# Remodelling a nanobody interface on a plant proteinase inhibitor

The target was a proteinase inhibitor from Mesangiospermae, the large group that holds most flowering plants; the sequence used may be a single domain of it. The binder was a nanobody of 124 residues. All structures and outcomes here were computed from models and their interface scores; nothing was measured at the bench.

Target sequence: SRRCPGKNAWPELVGKSGNMAAATVERENRNVHAIVLKEGSAMTKDFRCDRVWVIVNDHGVVTSVPHIT

Starting nanobody sequence: QVQLVESGGGLVQPGGSLRLSCAASGFTDDDYVMAWFRQAPGKEREGVSWLILIIDFPTYVDSVKDRFTISRHNANNTVYLQMNMLKPEDTAIYYCAALDPFNYREDPDSVDYWGQGTQVTVSS

Backbone model:
């Protein structure tokens, strides 16, 4: 596994708005940028300690656990 | 090609423990979520626990929290489910599952790969 400083996953944000979830992620770990993407978007396979994908459906609702990746 | 092989199921008395194992092969890196689902008689298959492999982050449904522990052995791509304080309502076929880390949910439709299942029976 890969270790990064601070909180690294936000299961409590599933079902919340993507914009609110992204703000919460960045507030709770100042080392990361949260990027809102729709389901099915192409994503790189590299690992970064400073990135969280916030995956949303067509209504902007978070559909998977945001986490450092 | 990803393959998942479960083991460790069996018959146990209430209050007992079992450890399920899932031997995974065909992964090239830590890009997957590994999970355990279960299906009780007459019920739909439901998620139990998930492990985000790349950051080693476990989650659990409330009914098993503090009794079950998901973990992995980094050296051999084996994922475990340690089940303690077992109750009759834990009786089910348990399935190992692998999911896309960016499309995983509690429902079984999010699963990319399933194991064959292993029966756990909790009875006096």
């Amino acid at each position: 596994s890969r270790r990064c400083p601070g909180k690294n996953a936000w299961p409590e944000l599933v079902g919340k708005s993507g914009n609110m979830a992204a703000a919460t992620v960045e507030r709770e770990n100042r080392n990361v940028h949260a990027i809102v993407l729709k389901e099915g978007s192409a994503m790189t396979k590299d690992f970064r300690c400073d990135r969280v994908w916030v995956i949303v459906n067509d209504h902007g609702v978070v559909t998977s656990v945001p986490h450092i990746t | 090609q990803v393959q998942l092989v479960e083991s460790g199921g069996g018959l146990v008395q209430p209050g007992g423990s079992l450890r399920l194992s899932c031997a995974a092969s065909g992964f090239t890196d830590d890009d997957y979520v590994m999970a355990w689902f279960r299906q009780a008689p007459g019920k739909e298959r439901e998620g139990v626990s998930w492990l985000i492999l790349i950051i080693d982050f476990p989650t659990y449904v409330d009914s098993v929290k503090d009794r079950f522990t998901i973990s992995r052995h980094n050296a051999n791509n084996t994922v475990y489910l340690q089940m303690n304080m077992l109750k009759p309502e834990d009786t089910a076929i348990y399935y190992c599952a692998a999911l896309d880390p960016f499309n995983y949910r509690e429902d079984p439709d999010s699963v990319d790969y399933w194991g064959q299942g292993t029966q756990v029976t909790v009875s006096s």

Residues are numbered sequentially along each chain, not by an antibody numbering scheme. In the starting model, the nanobody met the target through two loops, CDR2 and CDR3. From CDR2, the binder's Ile52 lay against the target's His67, Ile54 against Phe47, and Ile55 reached Asn8, Phe47, His67 and Ile68. Phe57, at the far end of that loop, covered the target's Ala9 and Pro11. From CDR3, the binder's Phe102 sat among the target's Met43, Trp53, Ile55, His67 and Thr69, while Tyr104 rested on Val65. Most of the target's contributions came from loops, with Trp53 and Ile55 on strands and Pro11 in a helix. Each change below was made to the best design so far, called the baseline.

## F57T

Relative to the baseline, here the starting design, F57T was predicted to make the nanobody a better binder of the target. Phe57 in CDR2 had covered the target's Ala9 and Pro11. Thr57 gave up both and turned to Asn8, touching it and hydrogen bonding to it. In CDR3, the backbones of Pro101 and Asn103 gained hydrogen bonds to the target's Ser64, and that of Tyr104 paired with the backbone of Val65. A small polar side chain probably suits the neighborhood of Asn8 better than a large aromatic ring. Thr57 was carried forward.

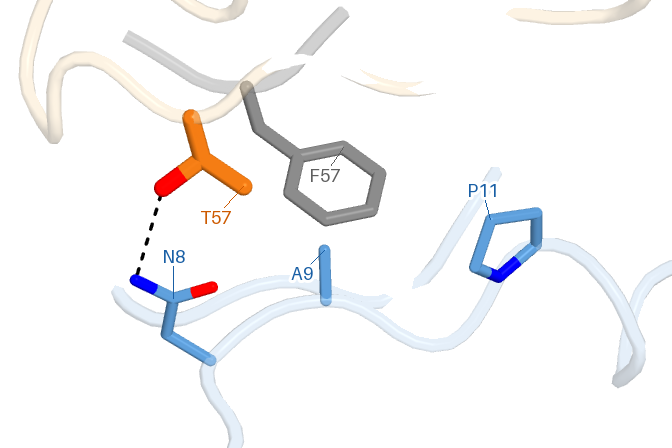
Close-up of F57T with the target's Asn8, Ala9 and Pro11; the old side chain is gray, the new one orange and the target's residues blue. Only one of the repeated predictions is pictured each time, with dashes for its possible hydrogen bonds; the text goes by what most predictions agree on, which may be fewer bonds.

## I55G

Next to the baseline, the I55G mutant was predicted to bind the target much worse. The binder's Ile55, in the middle of CDR2, had touched Asn8, Phe47, His67 and Ile68 on the target. With Gly55 the model no longer settled on a trustworthy arrangement, so there were no new contacts to compare. The likely reason is simple: glycine has no side chain to fill the space isoleucine occupied. Ile55 was kept.

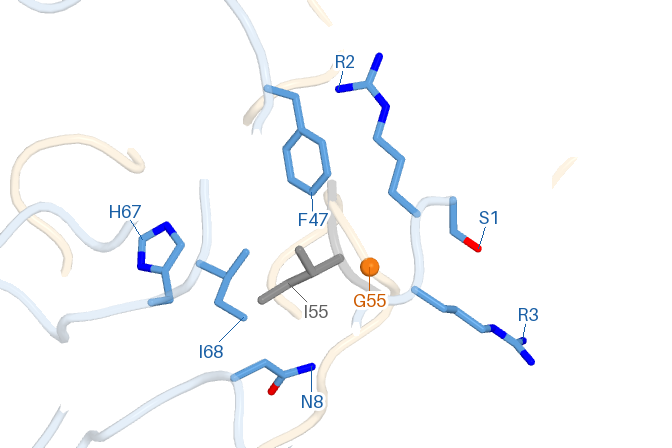
Close-up of I55G, laid onto the earlier design's pose, with the target's Ser1, Arg2, Arg3, Asn8, Phe47, His67 and Ile68.

## F102W

The complex formed by the target and the nanobody bearing F102W was likely looser than with the baseline. Phe102 in CDR3 lay against the target's Met43, Trp53, Ile55 and Thr69, and its backbone hydrogen bonded to Ser64. Trp102 kept every one of those contacts, so the contacts do not explain the loss. Tryptophan is larger than phenylalanine, and the site may not accommodate the extra bulk comfortably. The baseline kept Phe102.

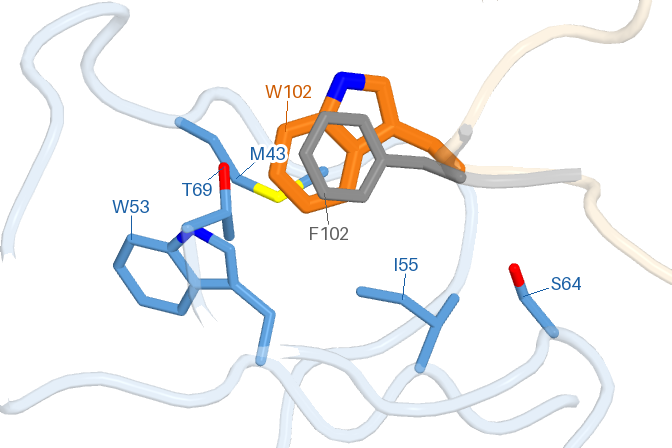
Close-up of F102W with the target's Met43, Trp53, Ile55, Ser64 and Thr69.

## D56E

Relative to the baseline, D56E was predicted to make the nanobody a poorer binder of the target. Asp56 in CDR2 formed a salt bridge with the target's Arg3. Glu56, with the same charge on a longer side chain, paired with Arg2 instead. Nearby, the binder's Ile54 lost its backbone pairing with Arg2, and Ile55 lost its contact with His67. The charge was preserved, so the added length may have disturbed the loop's neighboring contacts. Asp56 stayed.

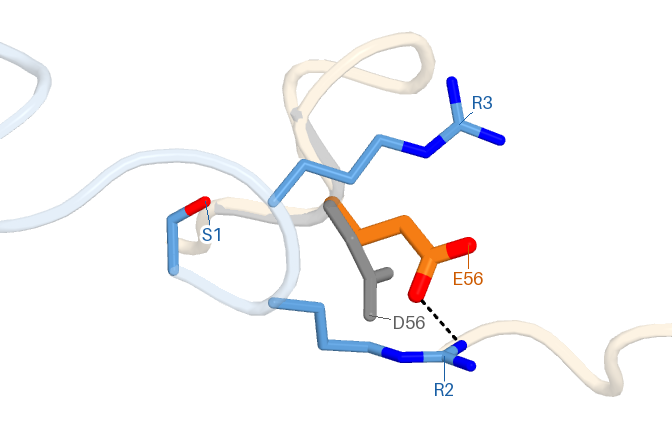
Close-up of D56E with the target's Ser1, Arg2 and Arg3.

## N103D

Next to the baseline, the N103D mutant was predicted to bind the target worse. In the baseline, the backbone of Asn103 in CDR3 hydrogen bonded to the target's Ser64. Asp103 had only a marginal contact with that serine, and the backbone bond from the binder's Pro101 to Ser64 disappeared too. Both lost bonds came from the backbone, so the new side chain probably acted indirectly, perhaps because its added negative charge was poorly accommodated. The change was not kept.

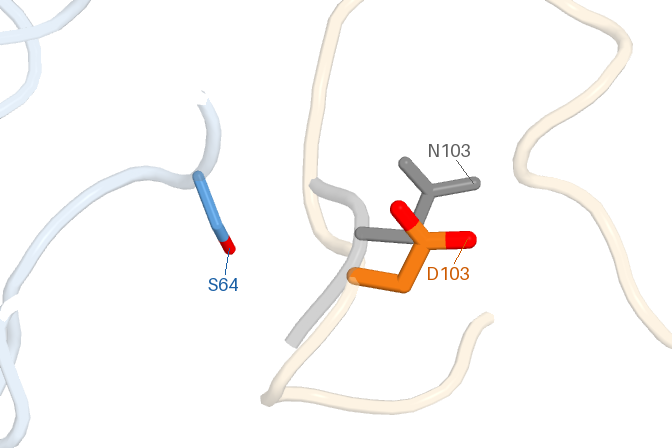
Close-up of N103D with the target's Ser64.

## D31S

The complex formed by the target and the nanobody bearing D31S was likely looser than with the baseline. Asp31, in CDR1, made a salt bridge with the target's Lys45. Ser31 made no lasting contact with the target. Serine is polar but uncharged, so the loss of an attraction between opposite charges is a reasonable explanation. Asp31 remained in the baseline.

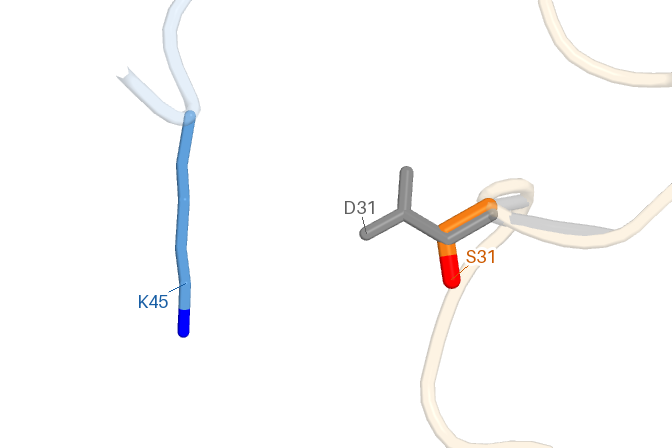
Close-up of D31S with the target's Lys45.

## I52L

Relative to the baseline, I52L was predicted to make the nanobody a poorer binder of the target. Ile52, at the start of CDR2, lay against the target's His67, and Leu52 did the same. The difference appeared next door, where the binder's Ile55 lost its contacts with His67 and Ile68. Leucine and isoleucine are equally greasy and equal in size but branch differently, so side-chain shape may matter here. The baseline was unchanged.

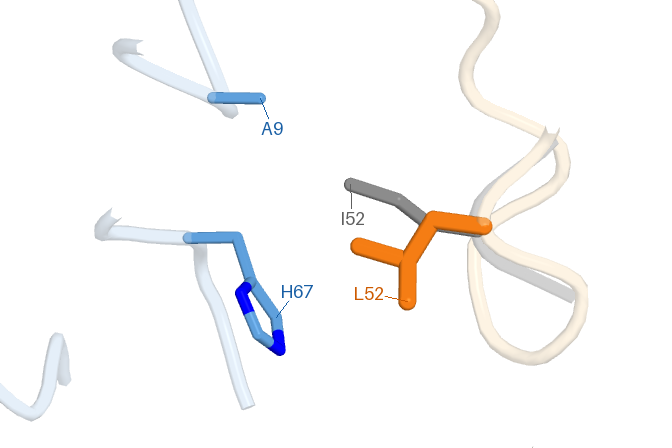
Close-up of I52L with the target's Ala9 and His67.

## Y104F

Next to the baseline, the Y104F mutant was predicted to bind the target better. Tyr104 in CDR3 lay against the target's Val65, paired with its backbone, and made a second backbone hydrogen bond to Ser64. Phe104 retained all three interactions. Elsewhere, the binder's Ile54 lost its backbone pairing with Arg2 and Ile55 its contact with His67, so the contact changes give no reason for the gain. Phenylalanine lacks tyrosine's hydroxyl, and a less polar ring may simply be more at home against a valine. Phe104 joined Thr57 in the baseline.

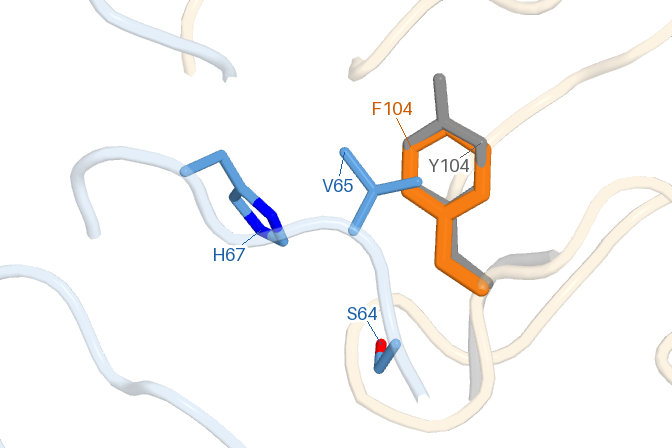
Close-up of Y104F with the target's Ser64, Val65 and His67.

## T57I

The complex formed by the target and the nanobody bearing T57I was likely much looser than with the baseline. Thr57 had been touching the target's Asn8 and hydrogen bonding to it. For Ile57 the model gave no dependable placement, leaving its contacts unknown. Isoleucine's side chain cannot form hydrogen bonds, which may account for part of the loss. Thr57 stayed in place.

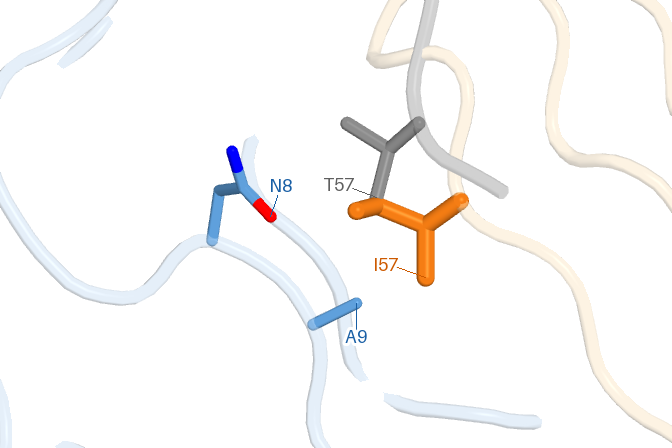
Close-up of T57I with the target's Asn8 and Ala9.

## F102D

Relative to the baseline, F102D was predicted to make the nanobody an equivalent binder of the target. Phe102 touched the target's Met43, Trp53, Ile55 and Thr69. Asp102 kept Met43 and Ile55 but lost the other two, while its backbone still hydrogen bonded to Ser64. The binder's Ile54 regained its backbone pairing with Arg2, which may have offset some of the lost packing. With no gain predicted, Phe102 was retained.

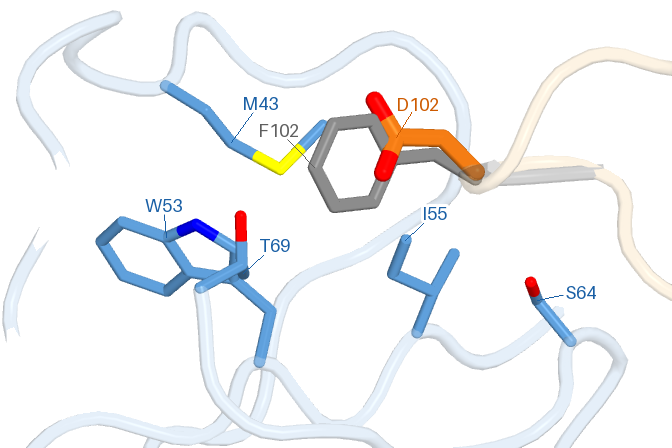
Close-up of F102D with the target's Met43, Trp53, Ile55, Ser64 and Thr69.

## F102P

Next to the baseline, the F102P mutant was predicted to bind the target much worse. Of the four target residues that Phe102 packed against, Pro102 kept only Met43. Its own backbone bond to Ser64 survived, but those from the binder's Pro101 and Phe104 to the same serine were lost. Ile54 again paired with Arg2, evidently without making up the difference. Proline stiffens the backbone, which could be why its neighbors in CDR3 lost their bonds. The change was dropped.

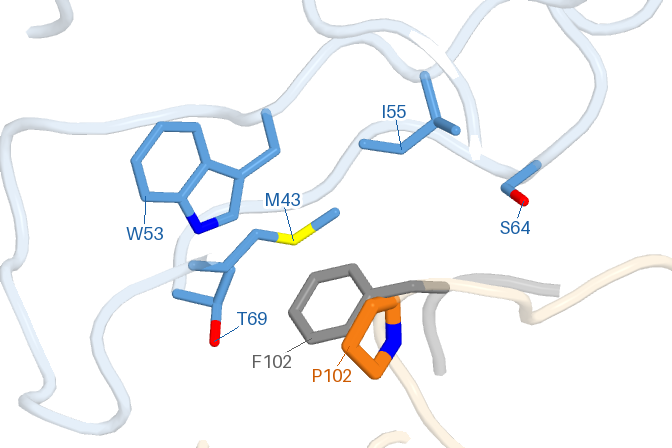
Close-up of F102P with the target's Met43, Trp53, Ile55, Ser64 and Thr69.

## F102E

The complex formed by the target and the nanobody bearing F102E was likely no different from the baseline's. Like aspartate before it, Glu102 held on to the target's Met43 and Ile55, lost Trp53 and Thr69, and kept the backbone bond to Ser64. No new contact appeared to compensate, so the contacts leave the even result unexplained. Both acids were tolerated, despite being much less greasy than phenylalanine. Phe102 remained.

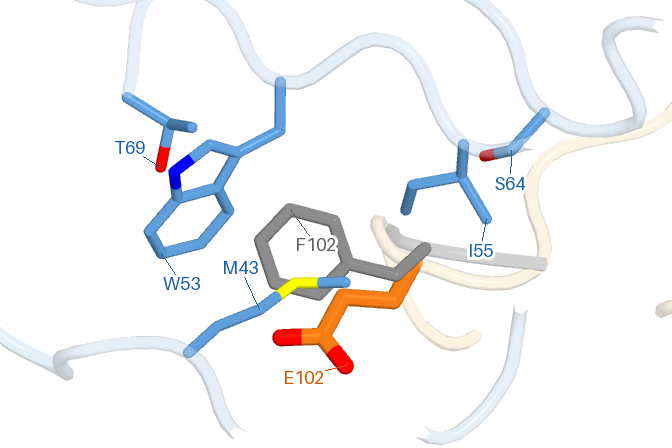
Close-up of F102E with the target's Met43, Trp53, Ile55, Ser64 and Thr69.

## P101Q

Relative to the baseline, P101Q was predicted to make the nanobody a better binder of the target. Pro101 in CDR3 had contributed a backbone hydrogen bond to the target's Ser64. Gln101 kept it and added hydrogen bonds to His67 and Thr69. The binder's Ile55 also regained its contact with His67, though Arg105 lost one with Thr63. The likely benefit is that glutamine brings a polar side chain able to hydrogen bond, which proline lacks. Gln101 entered the baseline alongside Thr57 and Phe104.

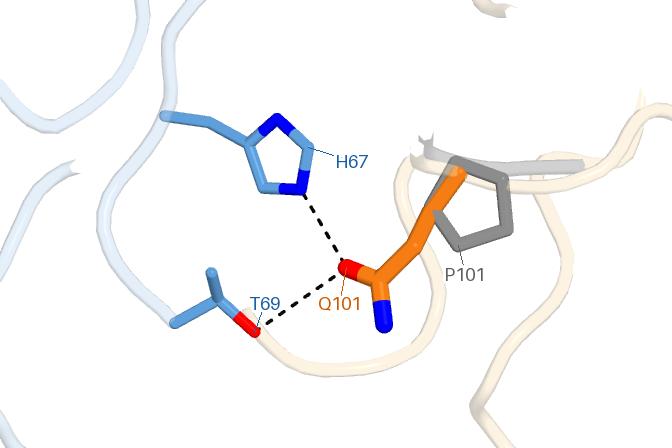
Close-up of P101Q with the target's His67 and Thr69.

## I52Y

Next to the baseline, the I52Y mutant was predicted to bind the target much worse. Ile52 lay against the target's His67; Tyr52 did so too and added Val65. Against that gain, the backbone of the binder's Phe102 lost its hydrogen bond to Ser64. Tyrosine is far bulkier than isoleucine and may have crowded the interface, at a position where even leucine's different shape had been unfavorable. Ile52 was kept.

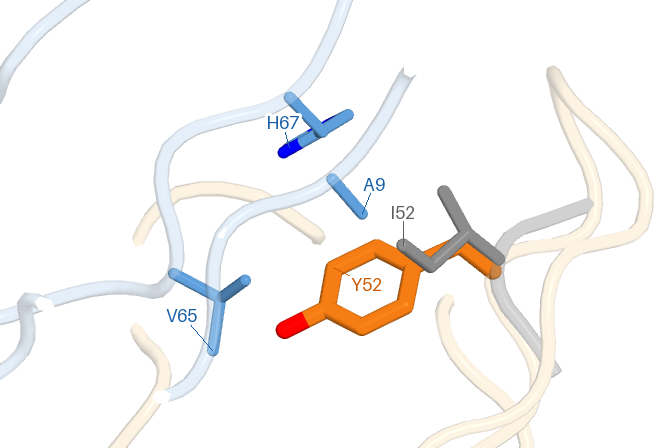
Close-up of I52Y with the target's Ala9, Val65 and His67.

## D31P

The complex formed by the target and the nanobody bearing D31P was likely much looser than with the baseline. As with serine, the salt bridge to the target's Lys45 vanished, and Pro31 found no stable contact of its own. The binder's Tyr32 gained packing and a hydrogen bond at His67, and Phe104 also came to rest on that histidine. In exchange, Gln101 lost its bonds to His67 and Thr69, and the backbone of Phe102 lost its bond to Ser64. Losing the negative charge probably contributed, as proline cannot replace it. Asp31 stayed.

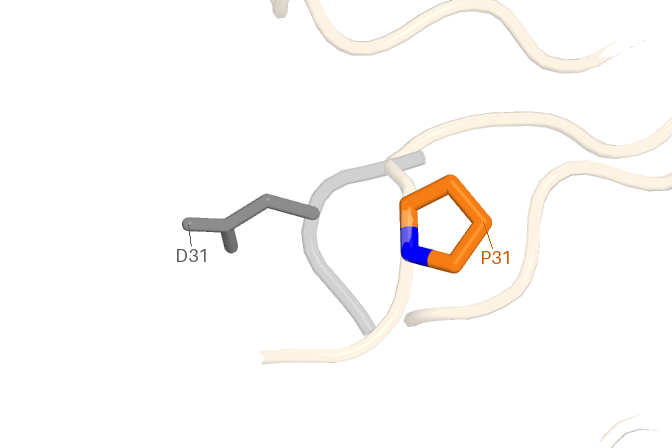
Close-up of D31P, with the old binder laid onto the new pose and no target residue close enough to be drawn.

## T57I, on the later baseline

Relative to the baseline, which now carried Phe104 and Gln101, T57I was again predicted to make the nanobody a poorer binder of the target. This time the placement could be read: Ile57 still touched the target's Asn8 but no longer hydrogen bonded to it. That fits the earlier inference that a greasy side chain cannot replace threonine's polar one here. Thr57 was kept once more.

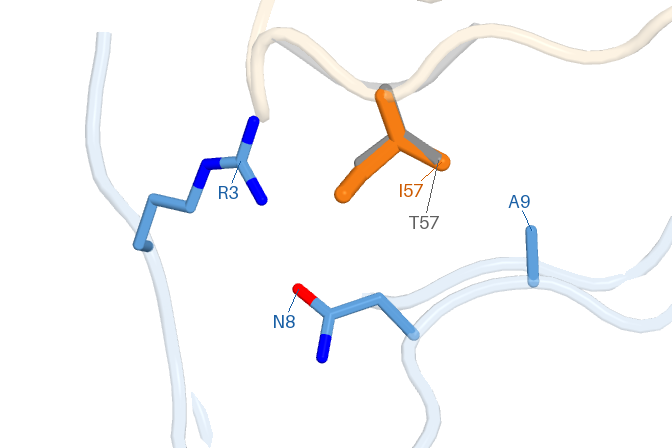
Close-up of T57I on the later baseline with the target's Arg3, Asn8 and Ala9.

## Q101F

Next to the baseline, the Q101F mutant was predicted to bind the target much worse. Gln101 had hydrogen bonded to the target's His67 and Thr69, besides its backbone bond to Ser64. With Phe101 the predicted arrangement was too uncertain to interpret. Phenylalanine's side chain is bulky and cannot replace glutamine's hydrogen bonds, a plausible source of the trouble. Gln101 was retained.

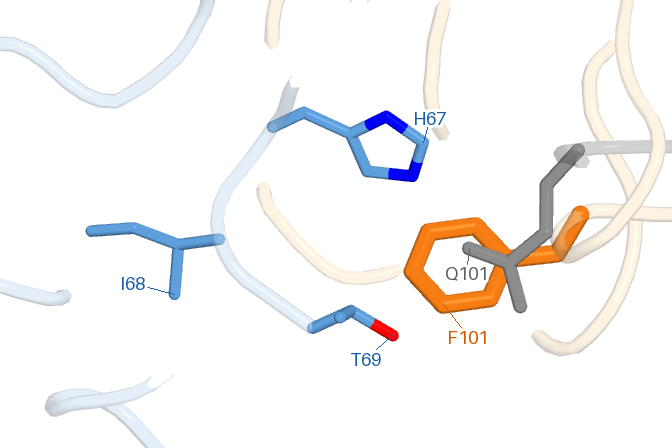
Close-up of Q101F with the target's His67, Ile68 and Thr69.

## D56S

The complex formed by the target and the nanobody bearing D56S was likely no different from the baseline's. By this stage Asp56 was no longer paired with an arginine and only touched the target's Ser1. Ser56 lost even that contact. So little was at stake that an even result is unsurprising. The baseline kept Asp56.

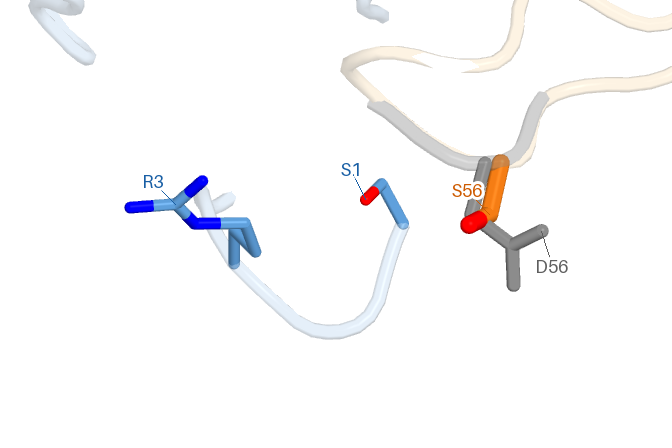
Close-up of D56S with the target's Ser1 and Arg3.

## The final design

The best design carried three changes, F57T, Y104F and P101Q, and was predicted to bind far better than the starting nanobody. Its modelled interface was confident, but whether it binds in reality is unknown.

Final nanobody sequence: QVQLVESGGGLVQPGGSLRLSCAASGFTDDDYVMAWFRQAPGKEREGVSWLILIIDTPTYVDSVKDRFTISRHNANNTVYLQMNMLKPEDTAIYYCAALDQFNFREDPDSVDYWGQGTQVTVSS

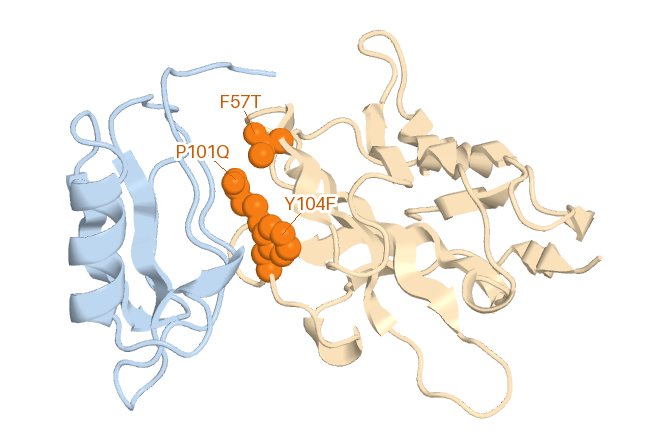
The whole final complex, with the target in pale blue, the binder in pale orange and the side chains that differ from the start as orange spheres.

## What this target wants from a binder

The predictions favor a greasy center with polar and charged partners around it. At the center, the binder's Ile55 reaches the target's Asn8, Phe47, His67 and Ile68, and removing its side chain was costly. Ile52, against His67, seems to need its particular shape, since neither leucine nor tyrosine served as well.

Around that center, position 57 favors a small side chain that can hydrogen bond to the target's Asn8: threonine was preferred to phenylalanine once and to isoleucine twice. Position 101 favors glutamine, which reaches His67 and Thr69, over proline or phenylalanine. Position 31 favors aspartate opposite Lys45, with serine and proline both poorer.

The CDR3 backbone matters as well, through its bonds to the target's Ser64 and Val65. Position 104 favors phenylalanine over tyrosine, and position 103 asparagine over aspartate, though the reasons are less certain. Position 102 is more permissive: phenylalanine, aspartate and glutamate came out alike, whereas tryptophan was worse and proline much worse. At position 56, glutamate was unfavorable on an earlier baseline and serine neutral on a later one, so aspartate is a safe choice rather than a proven need.

The predictions advise against emptying the center, adding bulk at positions 52 or 101, placing proline at 31 or 102, and giving up the hydrogen bond to Asn8 or the charge facing Lys45. They also caution against judging a change by contacts alone: Trp102 kept all of its contacts and still fared worse, while Phe104 gained none and fared better.